# Nanobody replacements against a poly(A)+ RNA export protein

The nanobody covered a patch of strands and loops on a poly(A)+ RNA export protein, where arginines and lysines lay among aromatic side chains.

Target sequence: MDVAYPLLVVGTADRQVLVYDLNNPTAVFRTIASPLKWQTRVVSCFPTGKGFGMGSIEGRVAMQYVDEKEASNNFSFRCHRQDQGLSKNNTHIFPVNDISFHPVYGTFSTAGGDGVISFWDGDSKTRLKSLDAAGGPISCTAFNKNGSLFAYAVSYEWSKGHTGMTANHPNKIMLHQTKDEEVKRRPRK

Starting nanobody: QVQLVESGGGLAKPGGSLRLSCVATGTLYSINTMGWYRQAPGKDRELVAEITSGGSANYADSVKGRFTISRDDAKNAVYLQMSDLKSEDTAVYYCNIIDTRFRKKPPIDIEYWGQGTRVTVSS

Backbone model:
């Protein structure tokens, strides 16, 4: 679940999102069926409280507005996918484990099971930056209050015979000092 | 600010026909793929048919030979002609468009969804 007053969003196992208005919290304000085909991994509120992002296990993110008048602003996109060679069918798909919104600019990060963090501008629908892959899946992310620091948790799991990763890489939290060019909106809408 | 409006749903008898239409409006750059998905109560959304800008169509096995997808790029429209309808075709049908944002950066595929049109097949 996530909150940005007055918005509270709760993801369910049925690929639904329960939307509450904290001005009237005793009843579900709206139930939204996820446009994402597979299990929802994460929900994250916009800083404005007008909508939320959703990430799935199939490497897709959806940006959803609560108000039906804003529905033309809804969209989704594919991310955290890797082509494995020259074959057309050789794409590995990784889960979107977390989404974090920049508290000032309203741009956002996606964190994947591929160990990649990407920053996006939802208004221009462009990728701003991708960080070099970490040594393991990213499990959660956060910006600090002013957005100058970005923290991410690397869930390093050793798997003999599959990756070449070593057992000496425990889970750890990484800090990244953000640059404006990585997280600032682009001038096109 | 892209809106997809589906139409053509409704009630049909087994063996009957319906034609679904979807028109996209708003700021679109390069529509790569247009398609139809469906979702029956309690089931996951599934692909029914899709068609690329080059005219290549792909169909779910359950609808091959009965459904035909087509597109009209001048209208930003996609159509699904459904024939020989069966009770298992009952679902909400969703229009889907993939708009590719070509820039000097790696392109990104933006997906848009319609609100859905209900198709009910019953005797």
């Amino acid at each position: 679940m996530d909150v940005a007053y007055p918005l509270l969003v709760v993801g369910t196992a049925d690929r639904q999102v329960l939307v509450y208005d904290l001005n009237n919290p005793t009843a579900v304000f709206r139930t939204i069926a996820s446009p994402l085909k597979w299990q929802t991994r994460v929900v994250s509120c916009f800083p404005t409280g007008k909508g939320f992002g959703m990430g799935s296990i199939e490497g897709r993110v959806a940006m959803q507005y609560v108000d039906e008048k804003e529905a033309s602003n809804n969209f989704s996109f594919r991310c955290h996918r890797q082509d494995q060679g020259l074959s057309k069918n050789n794409t590995h798909i990784f889960p979107v484990n977390d989404i974090s919104f920049h508290p000032v600019y309203g741009t956002f990060s996606t964190a994947g099971g591929d160990g990649v963090i990407s920053f996006w501008d939802g208004d221009s629908k462009t990728r701003l930056k991708s960080l070099d892959a970490a040594g393991g899946p990213i499990s959660c992310t956060a910006f600090n209050k002013n957005g100058s620091l970005f923290a991410y948790a690397v869930s390093y799991e050793w798997s003999k015979g599959h990756t070449g990763m070593t057992a000496n890489h425990p889970n750890k939290i990484m800090l990244h000092q953000t640059k404006d060019e990585e997280v600032k909106r682009r001038p096109r809408k | 600010q892209v809106q997809l409006v589906e139409s053509g749903g409704g009630l049909a008898k087994p063996g009957g026909s319906l034609r679904l239409s979807c028109v996209a409006t708003g700021t679109l750059y390069s529509i790569n793929t247009m398609g139809w998905y469906r979702q029956a109560p309690g089931k996951d959304r599934e692909l029914v048919a899709e068609i690329t800008s080059g005219g290549s169509a792909n169909y779910a096995d359950s609808v091959k030979g009965r459904f035909t997808i087509s597109r009209d790029d001048a209208k930003n429209a996609v159509y699904l002609q459904m024939s020989d309808l069966k009770s298992e075709d009952t679902a909400v049908y969703y229009c889907n468009i993939i708009d590719t944002r070509f820039r000097k950066k790696p392109p990104i595929d933006i997906e848009y969804w319609g609100q859905g049109t209900r198709v009910t097949v019953s005797s």

Numbering is sequential along each chain, without an antibody scheme. Most starting contacts came from the binder's CDR3, which met the target's Arg60, Phe75, Ser76, Arg78, Trp120 and Lys125. All structures and outcomes here were computed, with no affinity measurements behind them. Each trial made replacements in the baseline, the best design up to that point.

## Trial 1: I110L

The binder's Ile110, in CDR3, packed against the target's Phe75 and Lys125. Following I110L, the complex was predicted to be more stable, and this became the baseline.

Leu110 kept only the Lys125 contact, and the pose shifted. The binder's framework Tyr37 now met the target's Trp38 and hydrogen bonded to its Arg78, while the binder's Arg101 moved away from the like-charged Lys125. The benefit probably came from this reseating, although a framework backbone hydrogen bond was lost and the binder's Arg45 approached the target's Lys37.

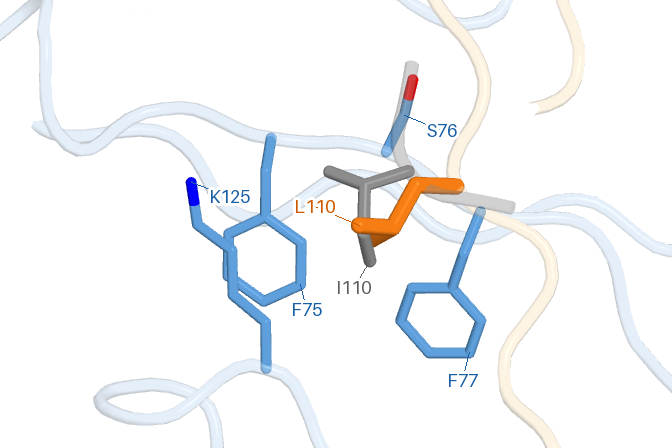
I110L beside target Phe75, Ser76, Phe77 and Lys125, with the old side chain gray, the new one orange and the target's residues blue. Each close-up shows one of several predicted models, with close polar atoms joined by dashes; only those that persist from model to model count as bonds in the text.

## Trial 2: T33I+F102Y

Neither the binder's Thr33 (CDR1) nor its Phe102 (CDR3) touched the target consistently. With T33I+F102Y, predicted binding got better, and both were carried forward.

Ile33 packed against the target's Leu86, as did the binder's Glu50, while Tyr102 made no lasting contact. Covering a leucine with a nonpolar side chain was a plausible explanation, but the replacements were not tested separately.

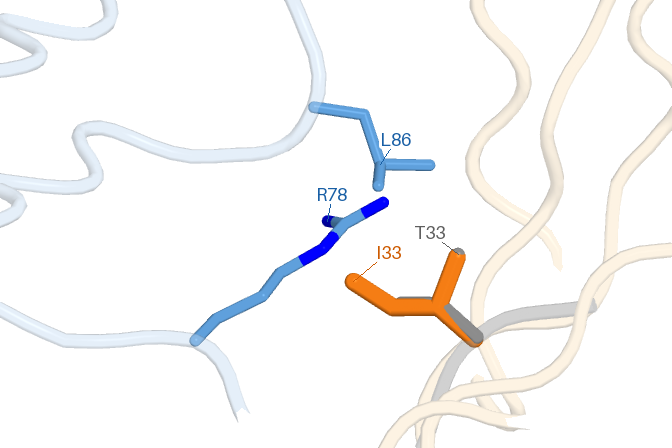
T33I with target Arg78 and Leu86.

## Trial 3: T52R+N96Q+L110K

The binder's Thr52 (CDR2) rested on the target's Leu86, and Asn96 (CDR3) hydrogen bonded to its Arg78. Leu110 by now only grazed target residues 75–77 and Lys125. Bearing T52R+N96Q+L110K, the binder was predicted to bind far less strongly, and the baseline stood.

No reliable pose emerged. Added positive charges near a leucine and a lysine may have been unwelcome, as may the longer amide at 96.

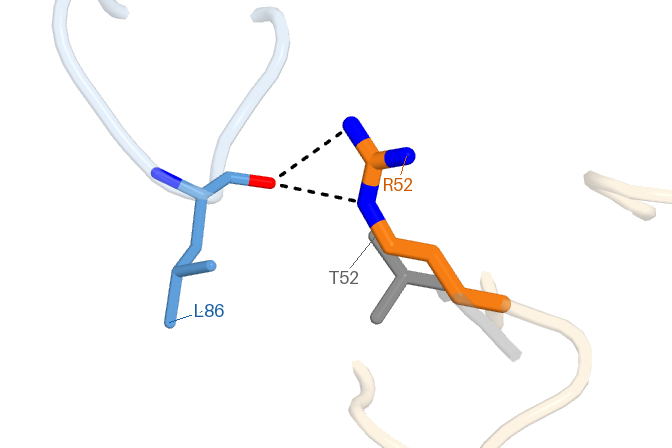
T52R with target Leu86.

## Trial 4: E50K+R101S+E111R

The binder's Glu50 (CDR2) lay against the target's Leu86, and Arg101 (CDR3) hydrogen bonded to the backbone of its Ser124. Glu111 (CDR3) formed salt bridges with target Arg60 and Arg78 and paired backbones with Ser76. Set against the baseline, the E50K+R101S+E111R variant was a far weaker binder in the prediction and was dropped.

Its placement was uncertain. A positive charge facing two arginines was the obvious suspect, though the other replacements could have contributed.

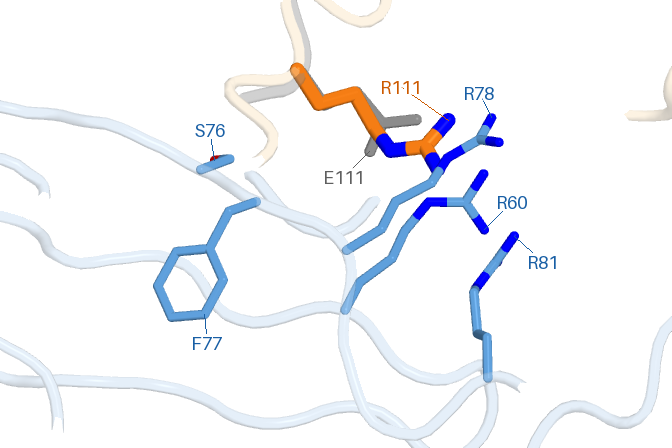
E111R, with the variant laid onto the earlier design's pose, beside target Arg60, Ser76, Phe77, Arg78 and Arg81.

## Trial 5: S56R+A57T+P106Q

The binder's Ser56 and Ala57 (CDR2) had no regular target contact, while Pro106 (CDR3) packed against the target's Arg127. The S56R+A57T+P106Q variant's computed affinity was higher than the baseline's, and all three were kept.

Arg56 brushed the target's Leu86, Thr57 stayed clear, and Gln106 lay against Arg127 as proline had. These contacts did not explain the gain.

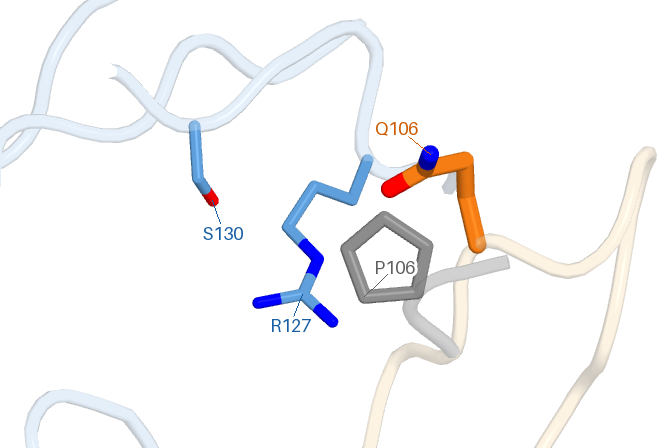
P106Q with target Arg127 and Ser130.

## Trial 6: R101Y

The binder's Arg101 still hydrogen bonded to the backbone of the target's Ser124. In the R101Y variant, predicted recognition of the target was poorer than in the baseline, so arginine stayed.

Tyr101 only skimmed the target's Ser124, Lys125 and Lys189. The missing hydrogen bond apparently outweighed new packing between the binder's Leu110 and Lys125. Arginine's long, flexible donor side chain seemed to suit this spot despite the nearby lysines.

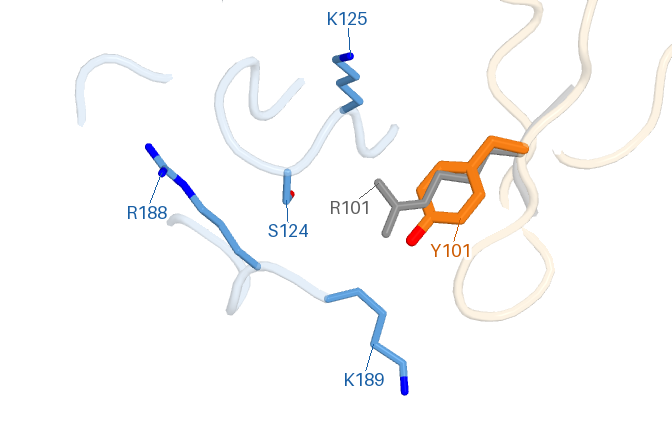
R101Y with target Ser124, Lys125, Arg188 and Lys189.

## Trial 7: Q106P+E111W

The binder's Gln106 lay against the target's Arg127, and Glu111 bridged its Arg60 and Arg78. Following Q106P+E111W, the modelled complex was far less stable, and both were discarded.

No dependable pose was found. Earlier baselines had accommodated Pro106, so suspicion fell mainly on tryptophan, which is bulky and cannot form salt bridges.

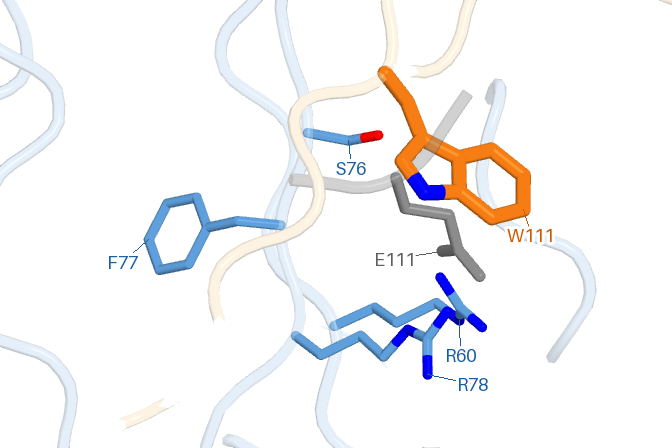
E111W with target Arg60, Ser76, Phe77 and Arg78.

## Trial 8: N32D+R101P+E111D

The binder's Asn32 (CDR1) had no persistent contact, Arg101 bonded to the target's Ser124 backbone, and Glu111 paired with target Arg60 and Arg78. With N32D+R101P+E111D, predicted binding got much worse, leaving the baseline unchanged.

The pose shifted. Asp32 made no lasting contact, Pro101 hardly reached the target's Lys125, and Asp111 kept a salt bridge only with Arg60. The binder's framework also lost two links, from Tyr37 to target Arg78 and from Asp44 to target Arg15. New contacts by the binder's Lys104 and Gln106 apparently did not compensate.

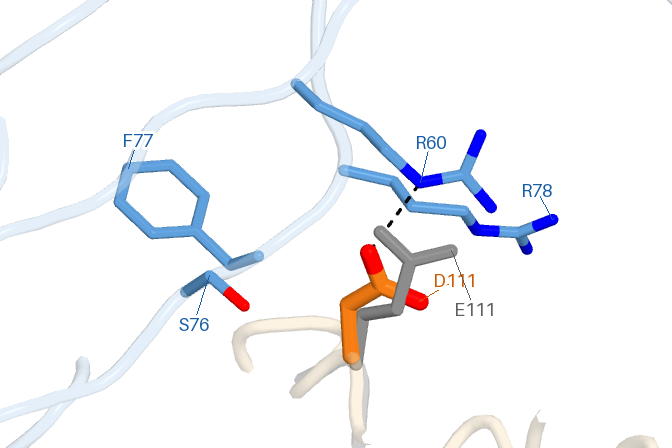
E111D with target Arg60, Ser76, Phe77 and Arg78.

## Trial 9: R103I+E111D

The binder's Arg103 (CDR3) packed against the target's Thr126 and Lys189 and hydrogen bonded to the backbones of Pro187 and Lys189. Glu111 held its two salt bridges. Bearing R103I+E111D, the binder was expected to bind much less strongly, and neither replacement was kept.

Ile103 retained only the Thr126 contact, having no side-chain donor. Asp111 again lacked the salt bridge to target Arg78, and the binder's Tyr37 lost its bond to that residue. Losses at both sites probably contributed.

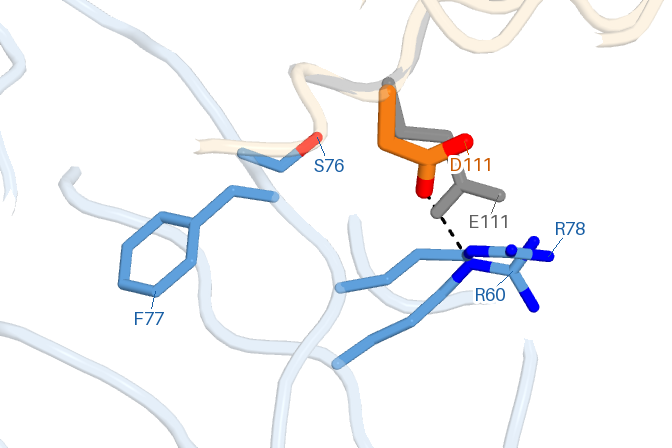
E111D beside target Arg60, Ser76, Phe77 and Arg78.

## Trial 10: N96L+R103Q+L110I

The binder's Asn96 bonded to the target's Arg78, Arg103 held the target loop at 187–189, and Leu110 grazed target residues 75–77. Set against the baseline, the N96L+R103Q+L110I variant was predicted to be a far weaker binder and was set aside.

Leu96 had no stable contact, Gln103 turned to the target's Arg127, and Ile110 regained Phe75 and Lys125. The pose shifted, and the binder's Tyr37 left target Trp38 and Arg78. This resembled a reversal of trial 1, suggesting that position 110 influenced how the binder sat.

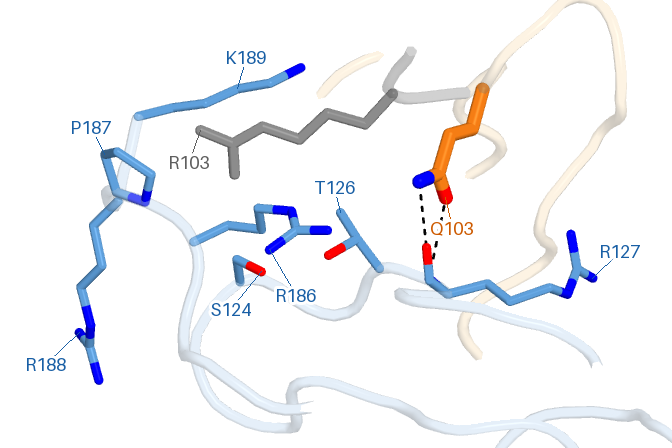
R103Q with target Ser124, Thr126, Arg127 and residues 186–189.

## Trial 11: N58W+R101E+R103D

The binder's Asn58 (CDR2) lightly touched the target's Leu86 and Ser87, while Arg101 and Arg103 hydrogen bonded to target backbone. The N58W+R101E+R103D variant's predicted affinity was far lower, and the baseline was retained.

Trp58 packed against the target's Asn89, but neither acid found a steady partner. The binder's Pro107 lost its bond to target Arg127, although Lys104 and Gln106 gained hydrogen bonds. Acids might seem suited to a basic surface, but carboxylates cannot donate to backbone carbonyls as the arginines presumably had.

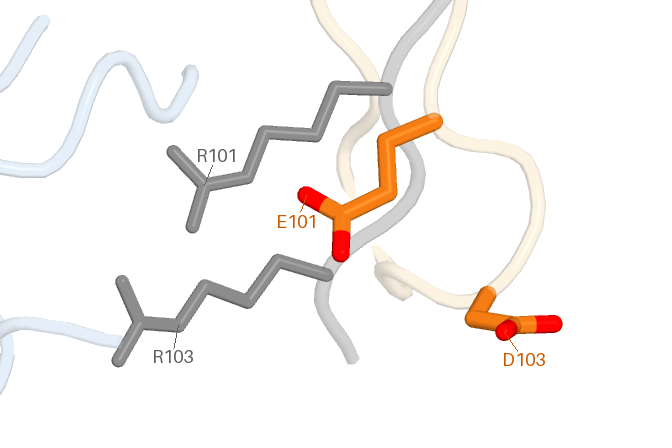
R103D and R101E, with the old binder laid onto the new pose and no target residue close enough to be drawn.

## Trial 12: P107G+I108V

In the binder's CDR3, the backbone of Pro107 hydrogen bonded to the target's Arg127, and Ile108 packed against its Phe77, Trp120 and Lys125. In the P107G+I108V variant, modelled recognition was far poorer than in the baseline, and both were rejected.

The binder had no convincing placement. Glycine may have loosened the loop, and the smaller valine may have underfilled the aromatic patch.

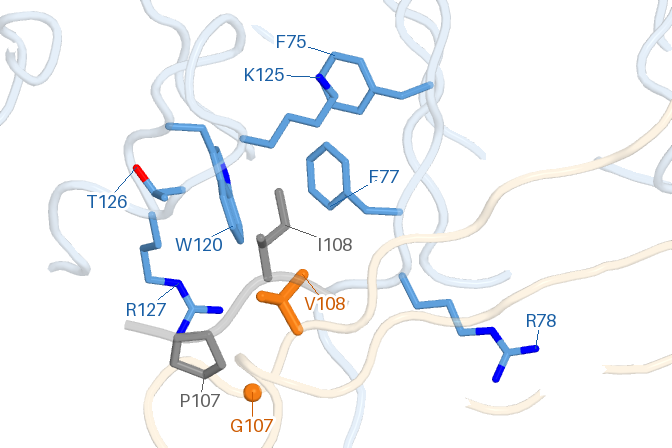
I108V and P107G with target Phe75, Phe77, Arg78, Trp120, Lys125, Thr126 and Arg127.

## Trial 13: N96L

The binder's Asn96 hydrogen bonded to the target's Arg78. Following N96L, the complex was computed to be less stable, so asparagine remained.

Leu96 made only glancing contact with Arg78, and the binder's Glu111 gained packing against target Ser76. Made alone, this replacement suggested that Arg78 preferred a polar acceptor to a nonpolar group of similar size. The drop was smaller than in trial 10, implicating that trial's other replacements too.

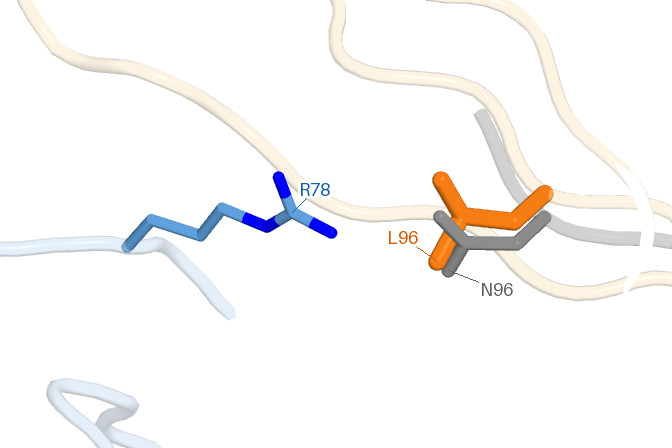
N96L with target Arg78.

## Trial 14: N32D+E111D

The binder's Asn32 had no regular partner, and Glu111 bridged the target's Arg60 and Arg78. With N32D+E111D, predicted binding got worse, and the baseline stood.

Asp32 gained a salt bridge with the target's Lys88. However, as in both earlier Asp111 variants, target Arg78 lost its salt bridge and its bond to the binder's Tyr37. Aspartate, one methylene shorter, seemed unable to serve both arginines. The steeper fall in trial 8 pointed to an added cost from R101P.

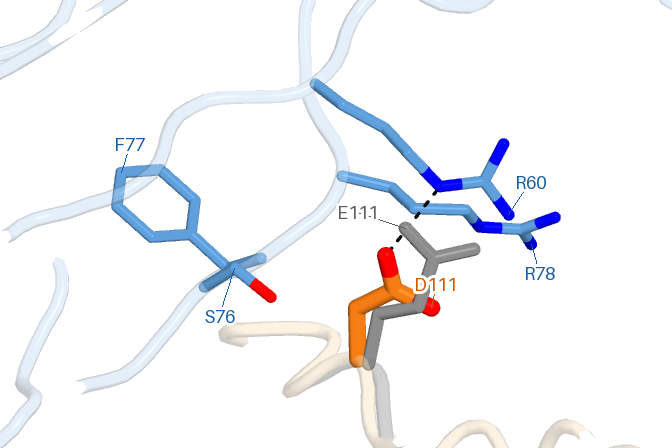
E111D among target Arg60, Ser76, Phe77 and Arg78.

## Trial 15: P107Q+D109L

The binder's Pro107 and Asp109 (CDR3) used their backbones to hydrogen bond with the target's Arg127 and Arg78, respectively. Bearing P107Q+D109L, the binder was predicted to bind far less strongly, and neither was adopted.

Leu109 kept the backbone bond and packed against Arg78, but Gln107 lost steady contact. Losing proline's rigidity, or an acid near the basic surface, could have been responsible.

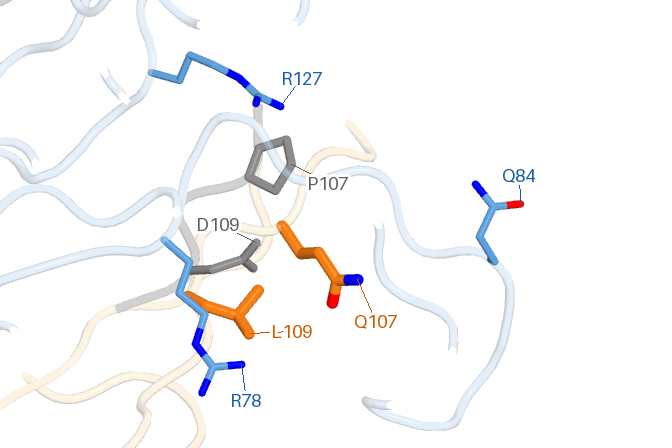
D109L and P107Q with target Arg78, Gln84 and Arg127.

## What the target wants from a binder

The best design came from trial 5. It carried T33I+S56R+A57T+F102Y+P106Q+I110L and was predicted to bind far better than the start, with a confidently modelled interface.

Final nanobody: QVQLVESGGGLAKPGGSLRLSCVATGTLYSINIMGWYRQAPGKDRELVAEITSGGRTNYADSVKGRFTISRDDAKNAVYLQMSDLKSEDTAVYYCNIIDTRYRKKQPIDLEYWGQGTRVTVSS

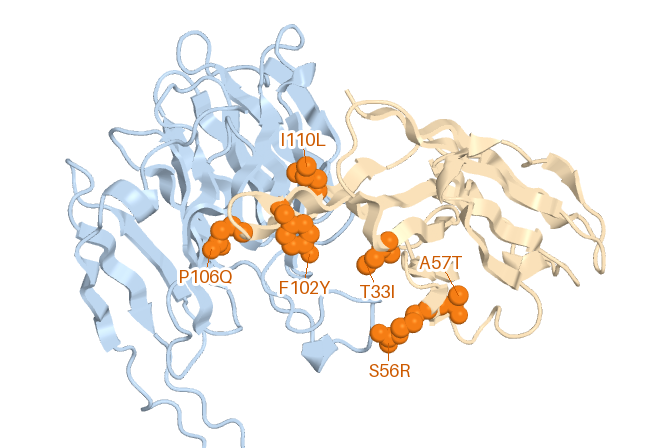
The whole final complex, with the target pale blue, the binder pale orange and side chains that differ from the start as orange spheres.

The predictions favored a polar network around the target's Arg78, with the binder's Tyr37 and Asn96 hydrogen bonding to it, Asp109 pairing with its backbone, and Glu111 long enough to bridge it and Arg60. They also favored arginines at binder positions 101 and 103, donating to target backbone, and leucine over isoleucine at 110. With less direct evidence, they supported the binder's rigid Pro107, its Ile108 against target Phe77 and Trp120, and nonpolar packing from Ile33 near target Gly85 and Leu86.

The predictions argued against shortening, neutralizing or reversing the acid at binder position 111, putting leucine at 96, or giving up either hydrogen-bonding arginine, although only N96L and R101Y isolated such losses. On this basic surface, they favored acids that reached a specific partner over negative charge for its own sake.